The target was a DUF4352 domain-containing protein from Pseudomonadota.

Target sequence: MTETGSAEGQVVEAVRSGDILTLKVRFKPIVPGKTEMVYSQITQNDYEDSFYVIAGNKKHLLLKDSNDKPLTNPKLVLKTSKDAPIAGAWQGKFPAPPKDITEVSLTIPGVETFDAIKITDR

Starting nanobody (VHH), numbered sequentially along the chain: EVQLVESGGGQVETGGSLRLSCQASGSVSEINRMAWFRQRPGKEREFVATIKLRTDRLTYGSSVKGRFTISRDNAKSTVYLQMNSLKPEDTAVYYCYAGMKGDSSWGQGTQVTVSS

The two are predicted to dock like this:
């Protein structure tokens, strides 16, 4: 659930391929007619403290591209409507955890932590 | 299918307390979250409090934090909202919400009126 309760996120993809774990979230409307700015930018503090996966006892931060930009949405805005099944979507790429780790949690700013995410190997 | 029935609404003076209950029935084992929302006069429905049933994680809206407490019974089919230090701006219809994988359910609502 988002901080204002306008939408609820569902993890629709959690795929480990090589050294990369890709997570994708869809947001389902709870209360129609809302616009929620979940985050407007990613500061260095946001990157370090607000975007992570927990795998076993280890914390993994977002991977970055060659321009030092985190591999995720640079901002997240959700718009809920009565007629649309999806208020928005999010994705992020993280270092793949060891193969013996089969579940992770995901934390992103302004959203409740997603627990018990089952990994699909590819 | 999940059905939700709220109870415990009514009238109370400013500074008073009320306890709301929400009983879930039907496919209750599929519920992963219970929540309270409210709709104040002339306003849109807004978040009040939620509990994730697997972890017992609690989250509150900023306007009620410290005054309201969400809890559940040991059977995990009933959720409560203890409302303390009530204010006239807490006057609303309070709705119970249940979240399941890919689905959700709403109760019919219970009126809370806080007089000044």
């Amino acid at each position: 659930m988002t901080e204002t309760g306008s939408a609820e996120g569902q993890v629709v993809e959690a795929v480990r391929s090589g050294d990369i774990l890709t997570l994708k979230v869809r947001f389902k409307p709870i209360v129609p007619g809302k616009t929620e700015m979940v985050y407007s930018q990613i500061t260095q503090n946001d990157y370090e403290d607000s975007f992570y996966v927990i795998a076993g006892n280890k914390k993994h931060l977002l991977l970055k591209d060659s321009n030092d930009k985190p591999l995720t949405n640079p901002k997240l805005v959700l718009k809920t409507s009565k007629d649309a099944p999806i208020a928005g979507a999010w994705q992020g790429k993280f270092p793949a955890p060891p193969k013996d780790i089969t579940e992770v949690s995901l934390t992103i700013p302004g959203v409740e932590t997603f627990d018990a995410i089952k990994i699909t190997d590819r | 299918e999940v059905q939700l029935v709220e109870s415990g609404g009514g009238q109370v003076e400013t500074g008073g307390s009320l306890r709301l209950s929400c009983q879930a029935s039907g496919s209750v084992s599929e519920i992963n979250r219970m929540a309270w929302f409210r709709q104040r006069p002339g306003k849109e429905r807004e978040f009040v409090a939620t509990i994730k049933l697997r972890t017992d994680r609690l989250t509150y809206g900023s306007s009620v934090k410290g005054r309201f407490t969400i809890s559940r019974d040991n059977a995990k089919s009933t959720v409560y909202l203890q409302m303390n230090s009530l204010k006239p701006e807490d006057t609303a219809v309070y709705y119970c919400y249940a979240g399941m994988k890919g689905d959700s359910s709403w109760g019919q609502g219970t009126q809370v009126t806080v007089s000044s």

All structures and outcomes described here were computed, and none was checked by experiment.

## Trial 1

Arg33Ser and Ser104Asn were applied to the starting nanobody, the first reference. Arg33, in CDR1, lay against target Met1 and Glu8 and formed salt bridges with target Glu8 and Glu112; Ser104, in CDR3, grazed target Lys28. With both replacements, predicted binding was greatly reduced. The variant could not be placed reliably. Serine cannot form the salt bridges, a plausible cause, although neither replacement was isolated.

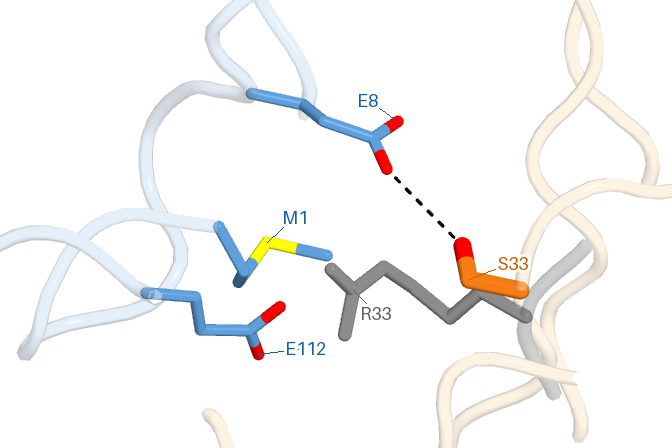
Arg33Ser, with the old side chain gray, the new one orange, and target Met1, Glu8 and Glu112 blue. Here and below, any dashes link polar atoms that lie close in one sampled model; a bond that most other predictions lack is treated as absent in the text.

## Trial 2

Lys101Glu reversed the charge of a CDR3 residue that brushed target Gln10. The predicted interface was better than that of the reference. Glu101 touched Gln10 just as lightly, so the contacts did not explain the gain. This variant became the reference.

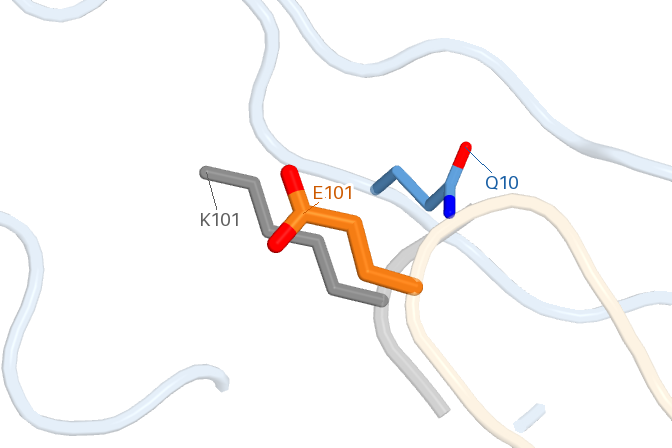
Lys101Glu beside target Gln10.

## Trial 3

Leu53Ile altered a CDR2 residue with no lasting target contact. The variant was predicted to bind about as strongly as the reference. Ile53 also stayed clear of the target, which probably made the branching unimportant. It was not retained.

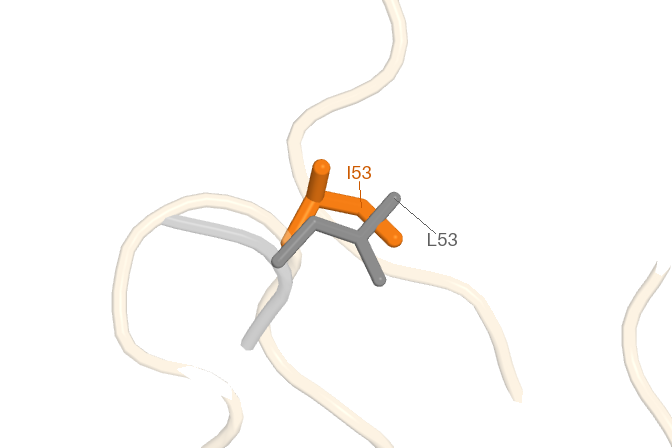
Leu53Ile, with no target residue close enough to draw.

## Trial 4

Ala35Ile was paired with Thr59Asp. Ala35, in CDR1, skimmed target Met1, and Thr59, in CDR2, hydrogen-bonded to target Glu112. The variant was by far the weaker predicted binder, without a dependable binding position. Aspartate may have repelled Glu112 where a hydroxyl had suited it, or isoleucine may have crowded Met1.

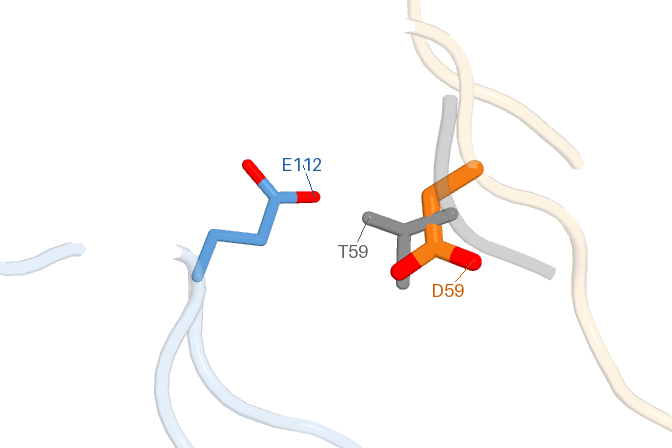
Thr59Asp beside target Glu112.

## Trial 5

Arg33Asn was combined with Tyr97Met. Arg33 touched target Met1 and bridged target Glu8 and Glu112, while Tyr97, in CDR3, rested on target Ile30. The variant was a much weaker binder than the reference in the prediction, and its placement was uncertain. Losing either the charge or the broad aromatic surface could have been responsible.

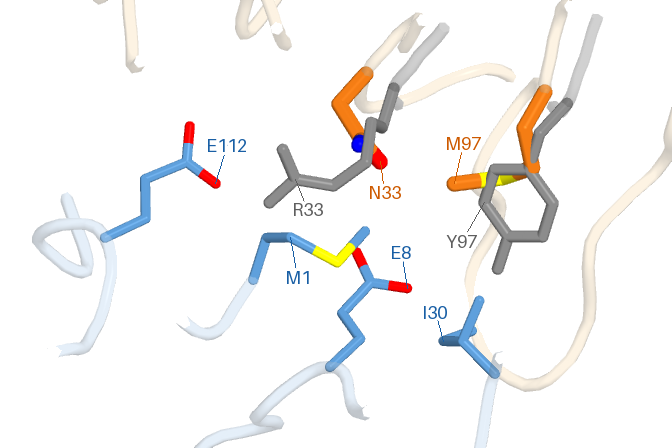
Arg33Asn and Tyr97Met with target Met1, Glu8, Ile30 and Glu112.

## Trial 6

Tyr97Arg and Asp103Glu both altered CDR3. Tyr97 lay on target Ile30, and the backbone of Asp103 hydrogen-bonded to target Lys28. With these replacements, modelled binding fell sharply, and no trustworthy complex emerged. A charged group was probably a poor partner for hydrophobic Ile30, though Glu103 may also have disturbed the loop.

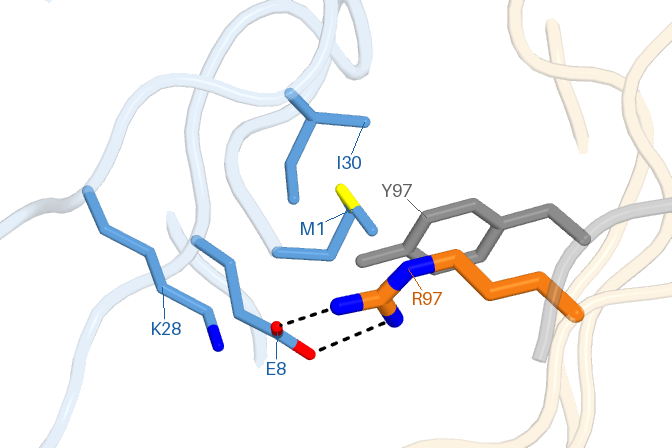
Tyr97Arg with target Met1, Glu8, Lys28 and Ile30.

## Trial 7

Lys52Ser and Arg57Gln removed two positive charges from CDR2. Both original residues lay against target Glu112, and Arg57 also touched target Thr113 and formed a salt bridge with target Asp115. The predicted interface was far worse than that of the reference, leaving the binder's position unresolved. Shorter, neutral side chains presumably complemented this acidic loop poorly.

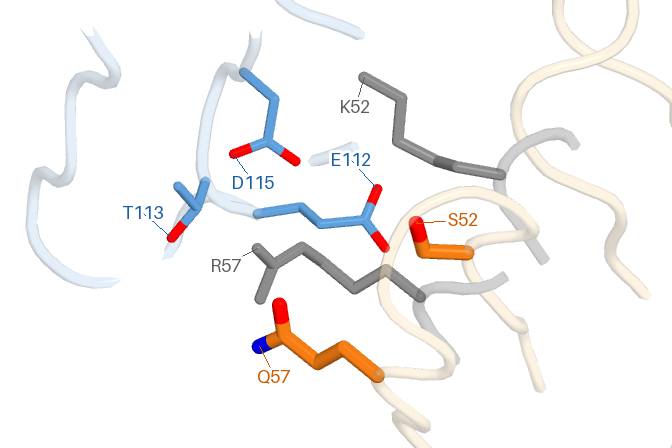
Lys52Ser and Arg57Gln with target Glu112, Thr113 and Asp115.

## Trial 8

Arg33Asn returned with Ala35Tyr and Asp103Thr. Arg33 paired with target Glu8 and Glu112, both it and Ala35 touched target Met1, and the Asp103 backbone bonded to target Lys28. The variant was expected to bind much less strongly than the reference. It had no reliable placement, perhaps through lost salt bridges or added bulk near Met1.

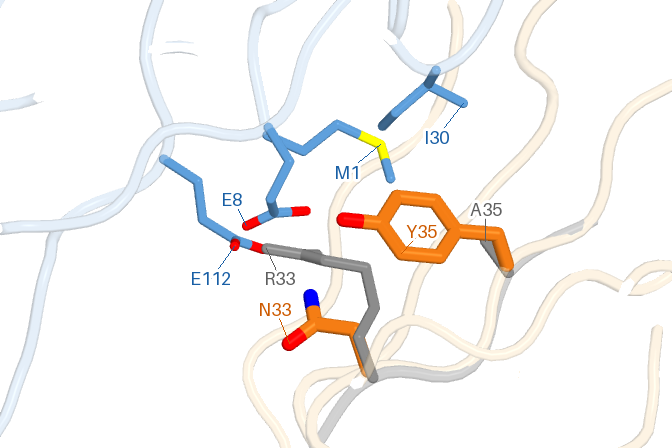
Arg33Asn and Ala35Tyr, laid onto the earlier design's pose, with target Met1, Glu8, Ile30 and Glu112.

## Trial 9

Arg33Met alone replaced the residue that touched target Met1 and bridged target Glu8 and Glu112. Built from the reference, the variant was much the weaker binder by computation, with no credible docked arrangement. Methionine is long and flexible but uncharged, so this isolated replacement suggested that the two glutamates needed a positive partner.

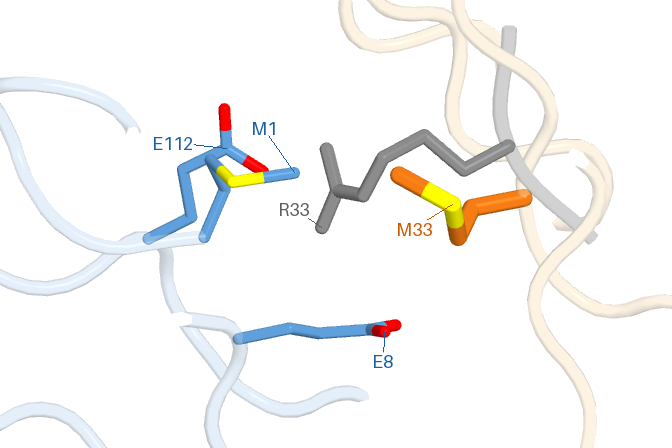
Arg33Met with target Met1, Glu8 and Glu112.

## Trial 10

Asn32Leu and Met34Ile flanked Arg33 in CDR1, at positions without persistent target contacts. The variant was a stronger predicted binder than the reference. Neither new residue engaged the target; an effect on loop shape was possible but not shown. Both were carried forward in the new reference.

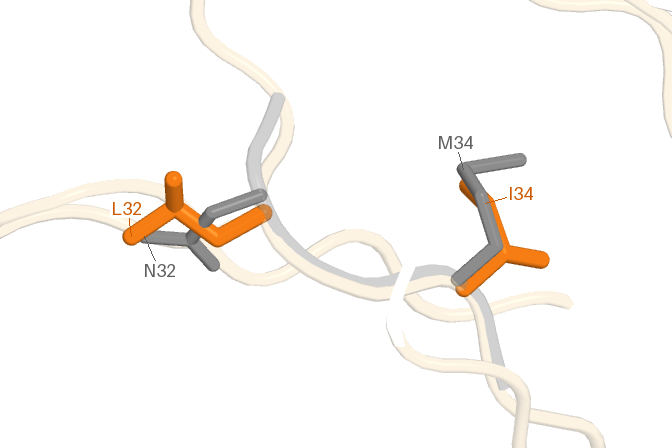
Asn32Leu and Met34Ile, with no target residue within drawing range.

## Trial 11

Thr50Ala and Arg57Lys were made in CDR2. Thr50 lay against target Met1, while Arg57 touched target Glu112 and paired with target Asp115. With this pair applied, predicted binding was greatly reduced. Ala50 scarcely reached Met1, and Lys57 held no stable contact. Binder Tyr97 gained a hydrogen bond to target Glu8, but framework Glu44 lost its salt bridge to target Lys34. Lysine may have lacked arginine's reach despite sharing its charge, though the smaller Ala50 could also have contributed.

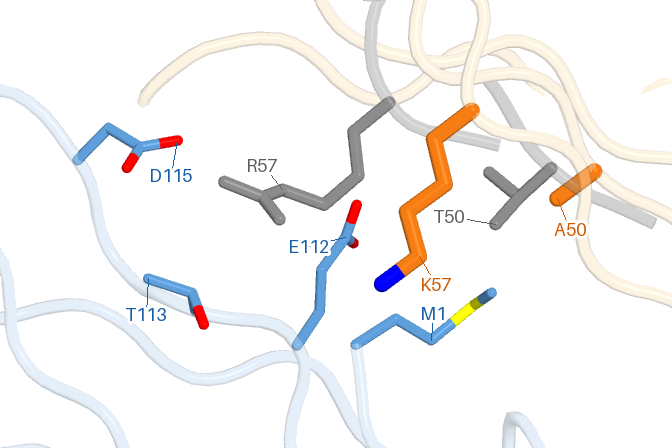
Thr50Ala and Arg57Lys with target Met1, Glu112, Thr113 and Asp115.

## Trial 12

Leu53Ile was tried on the updated reference, where Leu53 still made no regular target contact. The predicted interface was about equal to that of the reference. Ile53 likewise formed no lasting contact and was set aside.

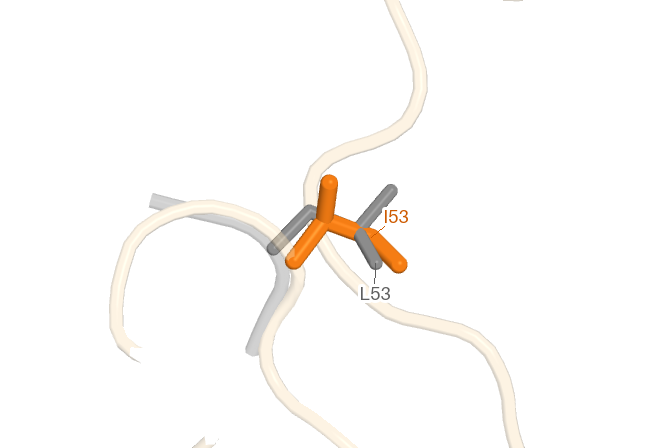
Leu53Ile, with no target residue near enough to show.

## Trial 13

Arg33Lys accompanied Arg57Leu. Arg33 touched target Met1 and bridged target Glu8 and Glu112; Arg57 lay on Glu112 and paired with target Asp115. The variant was computed to bind far less strongly than the reference. Lys33 kept both salt bridges but lost the Met1 contact, Leu57 did not engage the target, and binder Glu44 lost its bridge to target Lys34. Charge seemed to preserve the pairing at position 33, but the loss could not be assigned to either replacement alone.

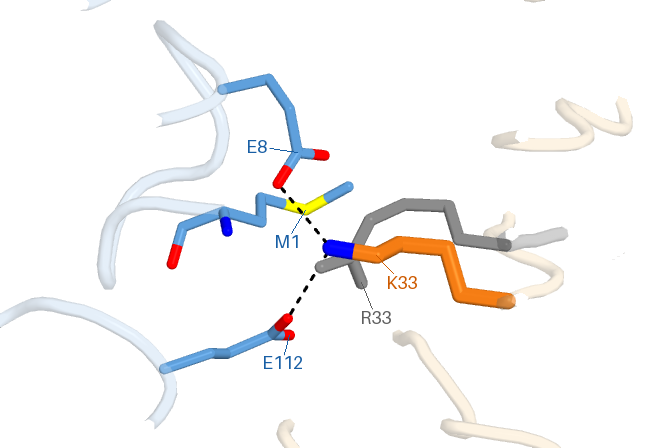
Arg33Lys with target Met1, Glu8 and Glu112.

## Trial 14

Leu53Ile was joined by Arg54Ala, at another CDR2 position lacking consistent target contact. Of variant and reference, the variant was the stronger predicted binder. Neither new residue engaged the target, leaving the mechanism unexplained. Since Leu53Ile alone had made little difference, Arg54Ala probably supplied the gain, alone or in concert with it. Both entered the reference.

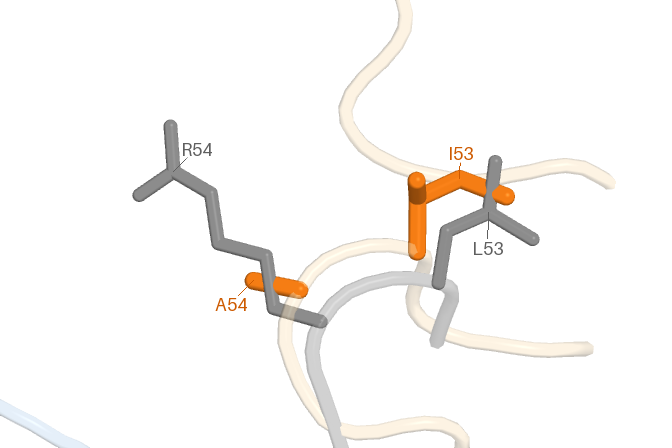
Leu53Ile and Arg54Ala, with no target residue close enough to appear.

## Trial 15

Thr55Arg was combined with Tyr97Met. Thr55, in CDR2, grazed target Asp115, and Tyr97 rested on target Ile30. The variant was a far weaker binder than the reference as modelled. Arg55 formed a salt bridge with Asp115, but binder Arg57 lost its packing against target Glu112, and Met97 only brushed Ile30. The new ion pair apparently could not offset the poorer packing.

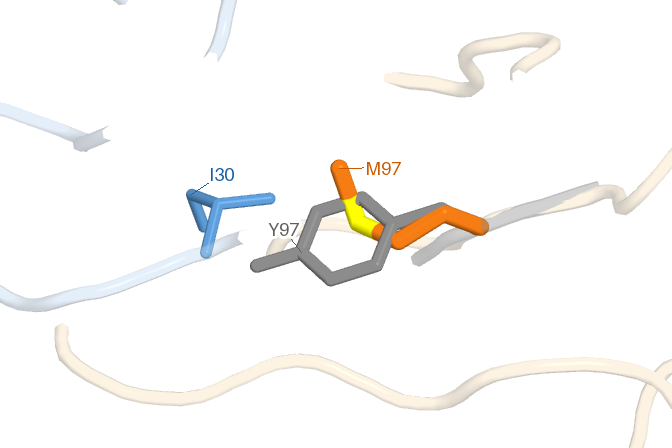
Tyr97Met beside target Ile30.

## Trial 16

Asp56Gly, Leu58Ile and Gly102Asp were introduced together. The first two positions, in CDR2, had no sustained target contact; Gly102, in CDR3, lightly touched target Gln10 and Lys28. With all three applied, predicted binding was enhanced. Gly56 and Ile58 stayed clear of the target, and Asp102 only grazed Lys28. However, the binder's Glu101 backbone gained hydrogen bonds to Gln10 and Lys28, and its Trp106 now lay against target Val31. CDR3 may have settled more favorably, though no single replacement could be credited. All three were kept.

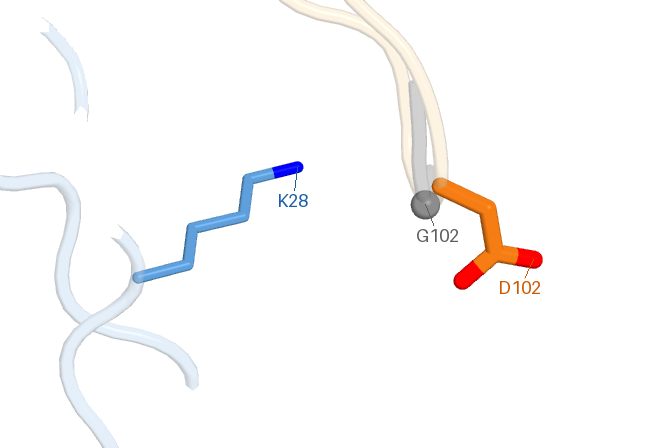
Gly102Asp beside target Lys28.

## Trial 17

Arg33Phe was paired with Glu101Ser. Arg33 touched target Met1 and bridged target Glu8 and Glu112, while the Glu101 backbone bonded to target Gln10 and Lys28. The predicted interface was far worse than that of the reference, and the variant could not be positioned with confidence. An uncharged ring probably failed to satisfy the glutamates, although Ser101 may have contributed.

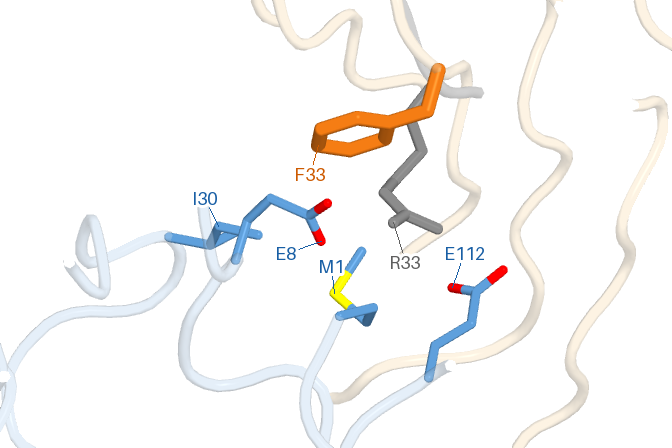
Arg33Phe with target Met1, Glu8, Ile30 and Glu112.

## What the predictions favored

The best design came from trial 16 and carried Asn32Leu, Met34Ile, Leu53Ile, Arg54Ala, Asp56Gly, Leu58Ile, Lys101Glu and Gly102Asp. Its interface was confidently modelled, and its predicted binding was far better than that of the start.

Final sequence: EVQLVESGGGQVETGGSLRLSCQASGSVSEILRIAWFRQRPGKEREFVATIKIATGRITYGSSVKGRFTISRDNAKSTVYLQMNSLKPEDTAVYYCYAGMEDDSSWGQGTQVTVSS

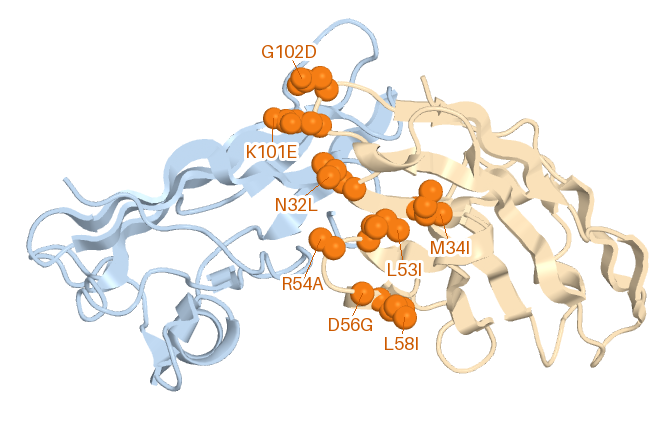
The final complex, with the target pale blue, the binder pale orange and side chains differing from the start as orange spheres.

The predictions favored long, positive side chains facing the target's acidic residues: binder Arg33 against Glu8 and Glu112, Arg57 against Asp115, and Lys52 beside Glu112, which also hydrogen-bonded to the hydroxyl-bearing Thr59. Only position 33 among these was tested alone.

Aromatic binder residues covered the less polar surface. Tyr97 and the framework residues Phe37 and Trp106 lay on target Ile30, the latter two also on Val31, while Phe47 met target Met1, Thr4 and Gly5, with Thr50 also against Met1. Binder Glu44 and the Arg45 backbone engaged target Lys34. The backbone of binder Met100 and Glu101 bonded to target Lys28, and that of Glu101 also to Gln10.

Predicted gains came from loop positions with little or no initial target contact. The changes to avoid were a neutral residue at binder position 33 and, on the evidence of combined replacements, loss of Arg57 or the Tyr97 ring, bulk at position 35, and a negative charge at position 59.